# Fitting a helical minibinder to a surface loop of arginase

A leucine projecting from a loop was the landmark of this site on arginase from Pasteurellaceae. A 65-residue minibinder gathered its three helices around it.

Target sequence: MRSLQFINILSDIGAGKLGARQGVQQLWEKARVIYPHQRCTELSIDTVPTVYHNVKNEAKHIDKLTSFFQHQVVPSLTKLFQFPEFPIILSGDHSNAIGTLSALCNAYPNKRIGVLWIDAHSDLHTPYTTPSGNVHGMSLAAVSRQDNLLSSVRIPTSTIIEQWCKLKMLAPTSSGIRPEDIFFLGLRSYEEPELNLIEQFNIPYISAIQTRELGFKRVLNSIKHHFEAVDLLYVSFDVDALDASLIPTTGTPEPDGFTYAEIKEILDAVLTLPQLAVFEITEFNPTLVTNENYLTSIYTLLSYAIEKIQQKV

Starting binder sequence: SHRLYTAAVRQLALNILENSDDPEDIEFALTLLELLKEGDYDGILAAFKEYRERRRRRRRRRRRQ

Here is the predicted structure of the unmutated complex.
Amino acid sequence: MRSLQFINILSDIGAGKLGARQGVQQLWEKARVIYPHQRCTELSIDTVPTVYHNVKNEAKHIDKLTSFFQHQVVPSLTKLFQFPEFPIILSGDHSNAIGTLSALCNAYPNKRIGVLWIDAHSDLHTPYTTPSGNVHGMSLAAVSRQDNLLSSVRIPTSTIIEQWCKLKMLAPTSSGIRPEDIFFLGLRSYEEPELNLIEQFNIPYISAIQTRELGFKRVLNSIKHHFEAVDLLYVSFDVDALDASLIPTTGTPEPDGFTYAEIKEILDAVLTLPQLAVFEITEFNPTLVTNENYLTSIYTLLSYAIEKIQQKV
Amino acid sequence: SHRLYTAAVRQLALNILENSDDPEDIEFALTLLELLKEGDYDGILAAFKEYRERRRRRRRRRRRQ
Repeated sequence: MRSLQFINILSDIGAGKLGARQGVQQLWEKARVIYPHQRCTELSIDTVPTVYHNVKNEAKHIDKLTSFFQHQVVPSLTKLFQFPEFPIILSGDHSNAIGTLSALCNAYPNKRIGVLWIDAHSDLHTPYTTPSGNVHGMSLAAVSRQDNLLSSVRIPTSTIIEQWCKLKMLAPTSSGIRPEDIFFLGLRSYEEPELNLIEQFNIPYISAIQTRELGFKRVLNSIKHHFEAVDLLYVSFDVDALDASLIPTTGTPEPDGFTYAEIKEILDAVLTLPQLAVFEITEFNPTLVTNENYLTSIYTLLSYAIEKIQQKV
Repeated sequence: SHRLYTAAVRQLALNILENSDDPEDIEFALTLLELLKEGDYDGILAAFKEYRERRRRRRRRRRRQ
């Protein structure tokens, strides 16, 4: 049995809708009953002083997020990733992956890190391209150090560019996530700037509909093959990879997503990979709908994932 | 000011010149460097827009074939 640690990242200011912070708390309240002896580290954005600029559509809260990742998430998780316990990350919004992936790069600066992004979205926007200014849509561009200037629709302020540069430099200069070491599973909502990066780096992506058409076994084998050469695999499960009809408790639900059974099949295949280094669940926002059944459903998936990880030799 | 932006655009243009043999890419990179020298930021955004339109035309042709 593999021992576990829990890492709870209480930030949701990278999303367009607040409340995913409560998703982390509710998932942890269920988990701690079953795993009362496991290490749990909690980091909250609330400990960061407010530093806001009046900027709406370029990168909302990027200064506070940068400070949180630079001074708390990266230093703490760099140490925690070197502990023997397997890290389960409960994350508010997907912007937190900027910090958690950068910390993994800092902990293992000579290791090649792959990213399986189970998500309706690619999160490959930048301050130069974003339609919303929401930093959770920029996570993989930040950690792969992609400005995507060729797709620019604006020139952000000098302050925003400075913070963006700090995000891109959270990982060591000689390290970082290579764009070609990403795989998008469930991707079905994106804009042209994101597609431009996907095509530039030949990043594999497949929707839930396409996975059904090609067959789950074939797609899951392609994922295994894609990551054969990486040393460490970061698996991130954004709950909006589920079909919108199954999960209204997320900020950006999308139609034509996976079923619960299909997510379990994916987890069976990917959480048993020998490279597996981190499992993350994110973007669960229980404040959007008053119905505890969604918490139960998402916790069932989390519990299933944890059991698969513990069964790995 | 725009110091960080101009540095980023300059580095992009220099990387293209160093790594591409495509005459259209080379012309685009030289155009960016001239626009930077002139401080013409609206011209830089227009150059990026024109570059994207070329890529859209190439993508449409490949999809038809």

All structures and changes in binding described here were computed, not measured in a laboratory.

That leucine, target Leu150, initially met binder Leu12, Phe28, Phe48, Tyr51 and Arg52. Binder Tyr5, Tyr41 and Leu45 lay against target Ile155, farther along the loop, while binder Arg56 and Arg59 formed salt bridges with an acidic patch comprising target Glu192 and Glu199.

## 1. Leu4 to Ile

The predicted effect of Leu4 to Ile on target engagement was negligible relative to the starting design. In the binder's first helix, leucine rested on target Ile161 and Glu162. Isoleucine kept both and also reached Cys165, but the two similarly sized hydrocarbons appeared interchangeable. The starting design remained the running best.

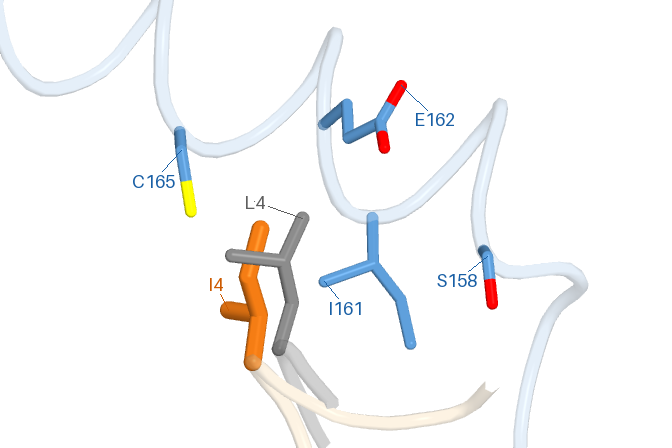
Binder Leu4 to Ile, with the old side chain gray, the new one orange, and target Ser158, Ile161, Glu162 and Cys165 blue. Throughout, dashed lines are the polar contacts of just the one model drawn; some don't hold up in repeat predictions, and the text doesn't count them.

## 2. Thr6 to Ala

Thr6 to Ala, compared with the running best, was predicted to enhance affinity. Neither side chain touched the target consistently, but contacts appeared nearby: binder His2 with target Ile155, binder Leu4 with target Ser158, and binder Tyr5 with target Leu149. Alanine favors helices more than threonine does, so it may have helped the first helix position these neighbors. The mutation was carried forward.

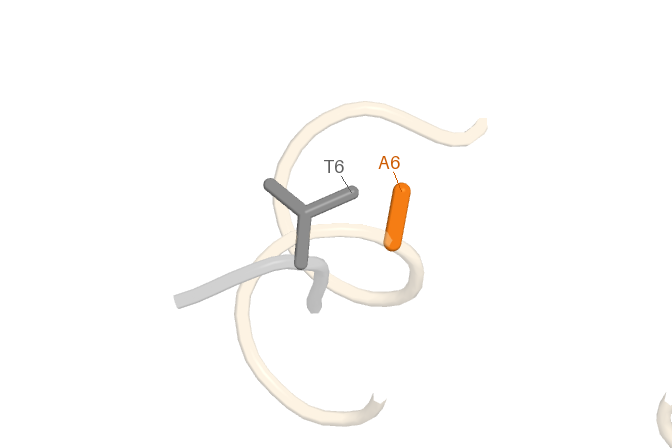
Binder Thr6 to Ala, with no target residue near enough to be drawn.

## 3. Tyr5 to Phe and Arg52 to Asn

Tyr5 to Phe and Arg52 to Asn, placed together in the running best, seemed inconsequential for predicted binding. Without its hydroxyl, the ring lost a hydrogen bond to target Ser152 and contact with Pro156, yet stayed against Tyr128, Leu149 and Ile155. In the third helix, binder Arg52 had hydrogen-bonded to the backbone of target Leu150 and Ser152, and asparagine kept the Leu150 bond. The surviving contacts apparently sufficed. Neither mutation was retained.

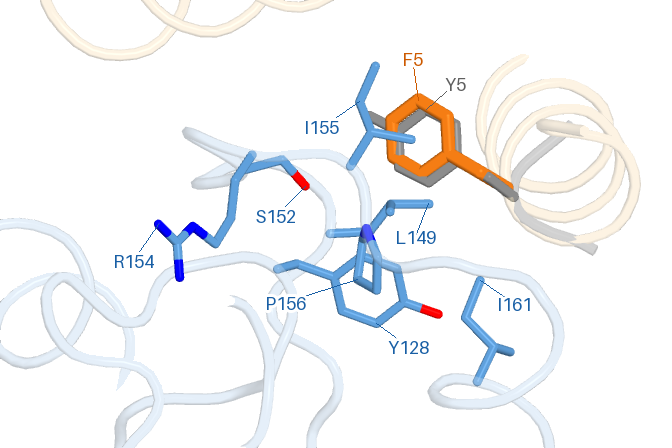
Binder Tyr5 to Phe among target residues including Tyr128, Leu149, Ser152, Ile155 and Pro156.

## 4. Leu4 to Asp

Introducing Leu4 to Asp produced a decline in predicted binding. Aspartate still met target Ser158 and Ile161 but lost leucine's contact with Glu162. A carboxylate is costly to shield from water, and it probably fitted poorly beside a hydrophobic isoleucine and a like-charged glutamate. Leucine was kept.

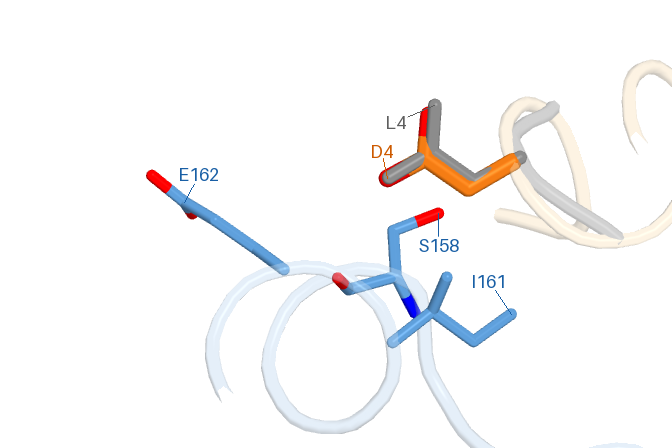
Binder Leu4 to Asp beside target Ser158, Ile161 and Glu162.

## 5. Phe48 to Asp

With Phe48 to Asp, modelled target engagement was greatly reduced relative to the running best. From the third helix, phenylalanine had covered target Leu149, Leu150 and Ser152. The variant adopted a different pose, in which aspartate lay against target Arg154 and Ile155 and hydrogen-bonded to the latter's backbone. A charge facing the leucines presumably made the original arrangement unfavorable. The mutation was discarded.

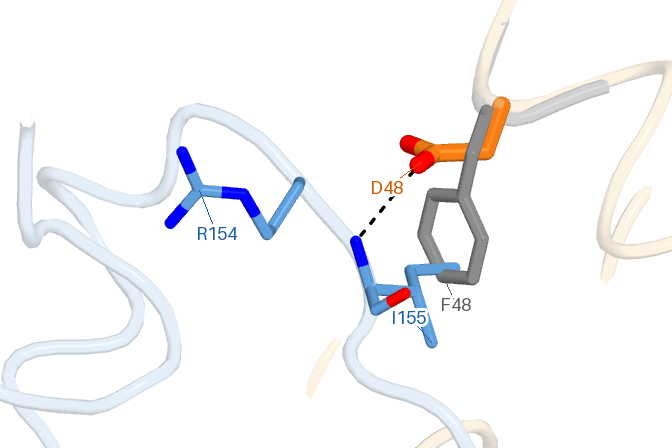
Binder Phe48 to Asp near target Arg154 and Ile155, with the old binder laid onto the new pose.

## 6. Leu4 to Tyr and Arg52 to Lys

Leu4 to Tyr with Arg52 to Lys was predicted to reduce affinity sharply compared with the running best. Tyrosine kept leucine's partners, but lysine lost arginine's hydrogen bonds to the target backbone and only grazed the loop. Binder Tyr5 also lost its hold on target Leu149, Ser152 and Pro156. The bulkier ring may have displaced its neighbor, or lysine may have anchored the loop poorly; the paired change could not separate these explanations. Both mutations were dropped.

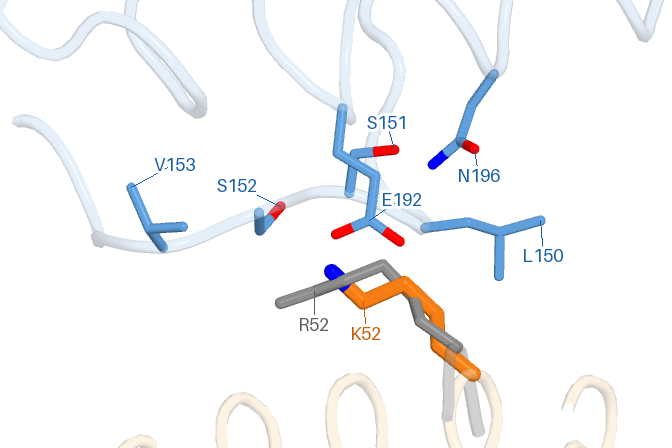
Binder Arg52 to Lys near target Leu150, Ser151, Ser152, Val153, Glu192 and Asn196.

## 7. Phe48 to Ile and Arg59 to Lys

Phe48 to Ile and Arg59 to Lys, when placed in the running best, appeared favorable to predicted binding. Of phenylalanine's target partners, isoleucine retained only Leu150, while lysine, farther along the third helix, preserved the salt bridge to target Glu199. Binder Lys49 gained contact with target Val153, although the contacts that had accompanied Ala6 disappeared. A smaller hydrophobic side chain may have let the helix settle differently, but neither mutation could be credited alone. Both were carried forward.

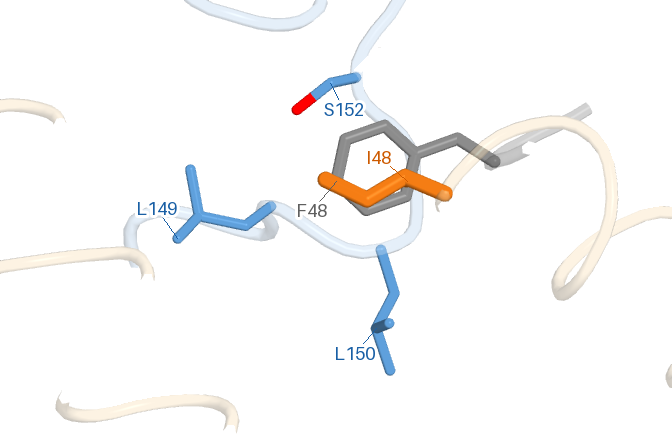
Binder Phe48 to Ile beside target Leu149, Leu150 and Ser152.

## 8. Tyr51 to Ser

Introducing Tyr51 to Ser gave no appreciable shift in predicted binding. This third-helix position lost its contact with target Leu150, which binder Arg55 now touched. Binder Arg52 exchanged its backbone hydrogen bonds for one to target Ser151 and a salt bridge with Glu192. These adjustments may have compensated for the missing ring. The running best was unchanged.

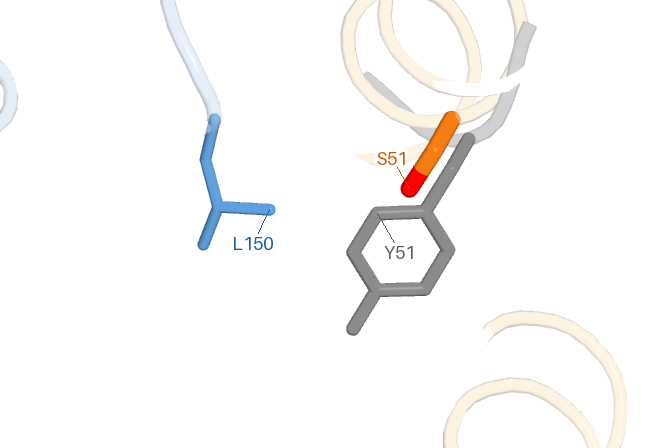
Binder Tyr51 to Ser beside target Leu150.

## 9. Gln11 to Glu

After Gln11 to Glu, computed target engagement was comparable to that of the running best. Neither residue made a lasting target contact from this first-helix position, so the added negative charge probably had little to act on. Glutamine stayed.

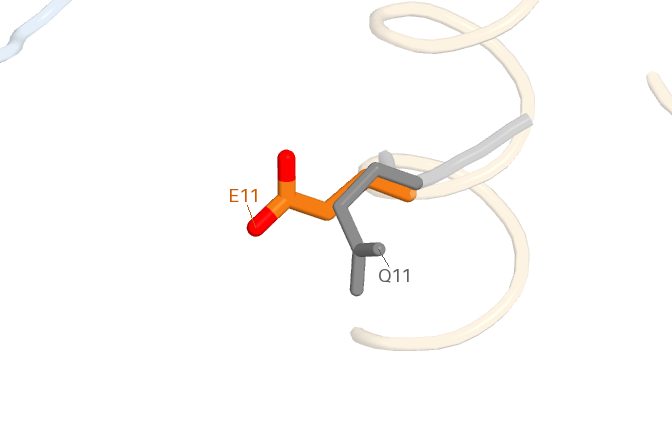
Binder Gln11 to Glu, with no target residue within drawing range.

## 10. Arg52 to Phe and Arg55 to Lys

Arg52 to Phe with Arg55 to Lys, compared with the running best, was predicted to reduce affinity severely. Phenylalanine, whose side chain cannot donate hydrogen bonds, gave up the backbone of target Leu150 and Ser152 and lay against Glu192 and Asn196. Binder position 55 had no persistent contact before or after. A nonpolar ring in polar surroundings was thus the likelier cause, though it was not tested alone. The pair was discarded.

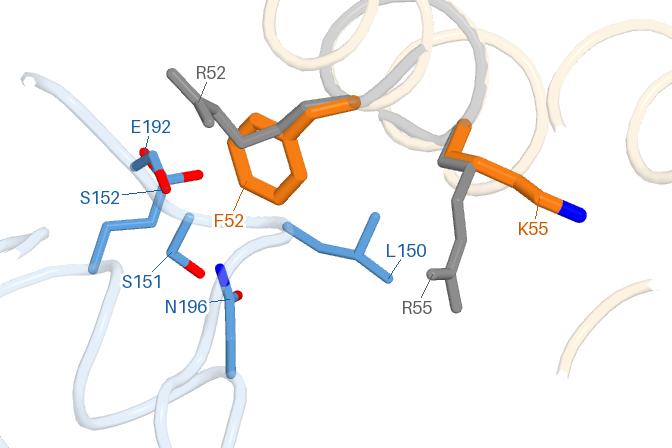
Binder Arg52 to Phe and Arg55 to Lys near target Leu150, Ser151, Ser152, Glu192 and Asn196.

## 11. Arg63 to Leu

Placed in the running best, Arg63 to Leu seemed immaterial to modelled binding. Near the end of the third helix, arginine had only brushed target Glu199, and leucine found no regular partner. So marginal a charge pairing probably contributed little. The mutation was not adopted.

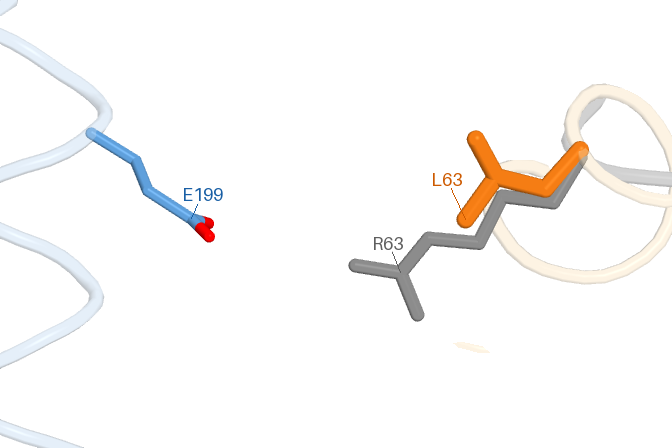
Binder Arg63 to Leu near target Glu199.

## 12. Ala8 to Ile

Introducing Ala8 to Ile brought a decline in predicted binding. In the first helix, alanine sat just within reach of target Tyr128, Asp147 and Leu149. Isoleucine pressed against Leu149, but binder Leu12 lost target Leu150, and binder Lys49 lost target Val153. The larger, branched side chain may have acted as a wedge, gaining local contact at the expense of the wider fit. Alanine was kept.

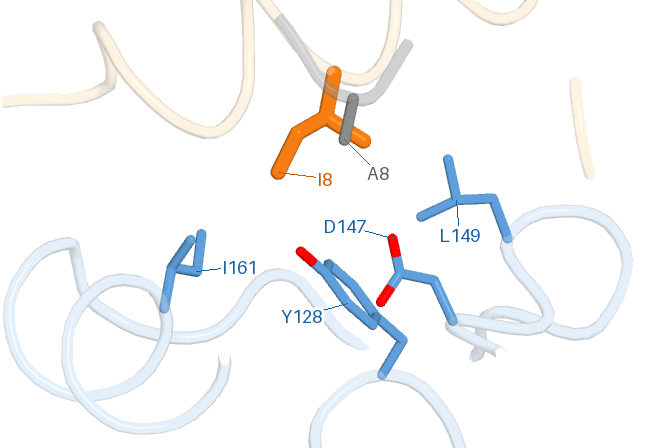
Binder Ala8 to Ile among target Tyr128, Asp147, Leu149 and Ile161.

## 13. Tyr51 to Met and Arg56 to His

The predicted effect of Tyr51 to Met with Arg56 to His was to reduce target engagement relative to the running best. Methionine lost contact with target Leu150, and histidine replaced the salt bridge to target Glu192 with a hydrogen bond. Binder Arg52 also shifted a backbone bond from target Leu150 to Ser151. Because serine had been tolerated at position 51, the loss of charge at 56 was the more plausible cause, though unproven. Neither mutation was retained.

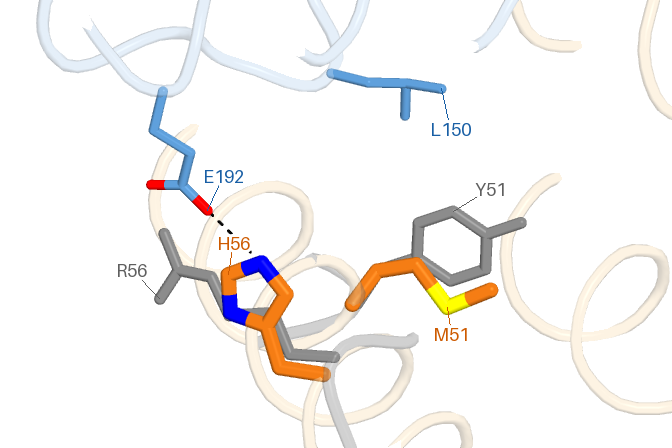
Binder Arg56 to His and Tyr51 to Met with target Leu150 and Glu192.

## 14. Tyr51 to Asn

Tyr51 to Asn, compared with the running best, was predicted to preserve affinity. Asparagine only skimmed target Leu150, binder Arg52 switched to the target's Ser151 backbone and Glu192, and binder Arg56 settled against that same glutamate. As with serine, the ring appeared dispensable when nearby arginines could rearrange. The running best kept its tyrosine.

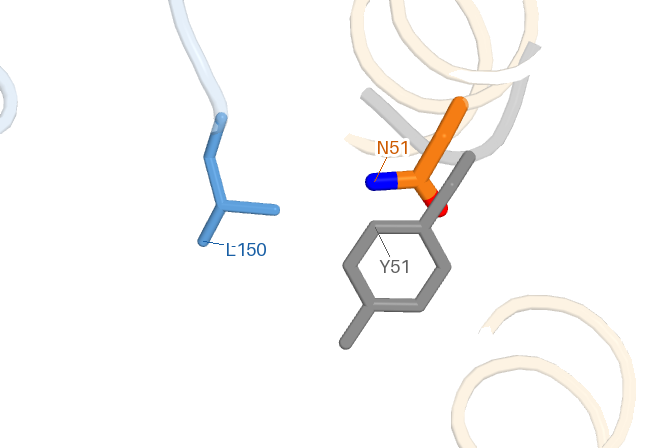
Binder Tyr51 to Asn beside target Leu150.

## 15. His2 to Tyr

His2 to Tyr, when placed in the running best, seemed favorable to computed binding. In the binder's amino-terminal loop, histidine had no consistent target contact. Tyrosine lay against target Ile155, Thr157, Ser158 and Ile161 and hydrogen-bonded to the backbone of Pro156, while binder Leu4 shifted from target Ile161 to Cys165. Combining a broad nonpolar face with hydrogen-bonding capacity, tyrosine probably suited this mixed surface and extended the interface. The mutation was carried forward.

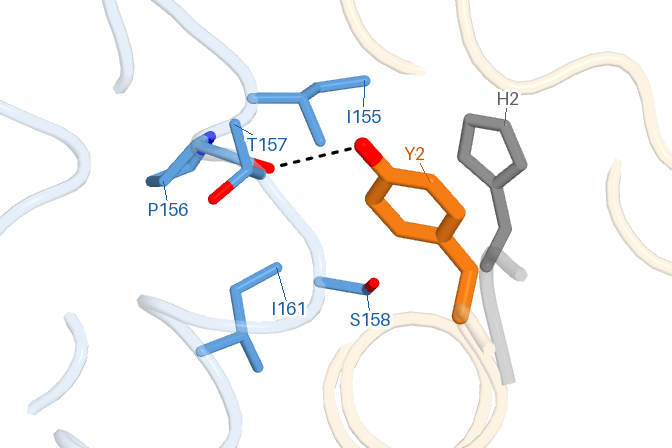
Binder His2 to Tyr beside target Ile155, Pro156, Thr157, Ser158 and Ile161.

## 16. Ile48 to Leu and Arg52 to Asp

Introducing Ile48 to Leu with Arg52 to Asp yielded no real shift in predicted binding. Both new side chains touched the target only lightly, arginine's backbone bonds vanished, and binder Leu45 lost target Val153. However, binder Arg55 now hydrogen-bonded to the target's Leu150 backbone and to Ser151. An arginine one helical turn away had apparently taken over the role of Arg52. The pair was not adopted.

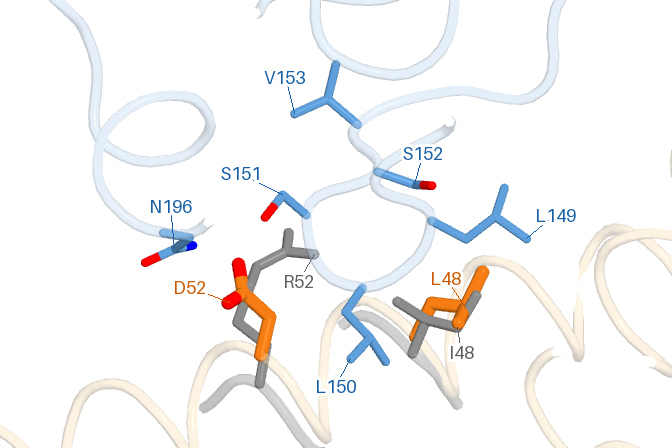
Binder Arg52 to Asp and Ile48 to Leu near target Leu149 through Val153 and Asn196.

## 17. Leu30 to His

With Leu30 to His, modelled target engagement was comparable to that of the running best. This second-helix position made no sustained contact with the target in either form, which probably explained its tolerance of a more polar side chain. Leucine remained.

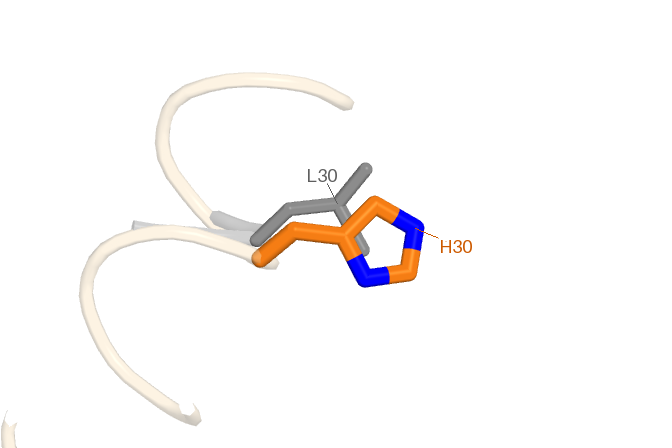
Binder Leu30 to His, with no target residue close enough to appear.

## The resulting design

The overall best was variant 15, which combined His2 to Tyr, Thr6 to Ala, Phe48 to Ile and Arg59 to Lys. Its predicted binding was far better than that of the starting design, and its interface was modelled with confidence.

Final binder sequence: SYRLYAAAVRQLALNILENSDDPEDIEFALTLLELLKEGDYDGILAAIKEYRERRRRRKRRRRRQ

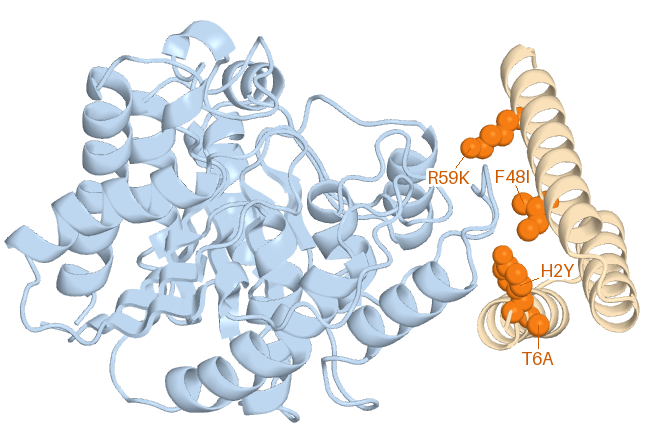
The whole final complex, with the target pale blue, the binder pale orange, and side chains that differ from the start as orange spheres.

## What the target asks of a binder

The predictions favored hydrophobic cover for the target loop. Binder Leu12, Phe28, Ile48 and Tyr51 surrounded target Leu150, although Tyr51 could give way to small polar residues. Binder Tyr2, Tyr5 and Leu45 covered target Ile155, with Tyr2 also bonding to the loop backbone, and binder Lys49 rested on target Val153. In the first helix, the favored choices were a medium aliphatic side chain at position 4 and alanine at 6 and 8.

Along the third helix, the predictions favored a hydrogen-bond donor reaching the backbone of target Leu150 to Ser152, usually binder Arg52, though Asn52 or Arg55 appeared able to serve. Positive side chains at binder positions 56 and 59 paired with target Glu192 and Glu199.

The predictions disfavored aspartate at binder position 4 and especially at 48, as well as added bulk at 8. Tyrosine at 4, lysine or phenylalanine at 52, and histidine at 56 also warranted caution, although each was seen only alongside another mutation.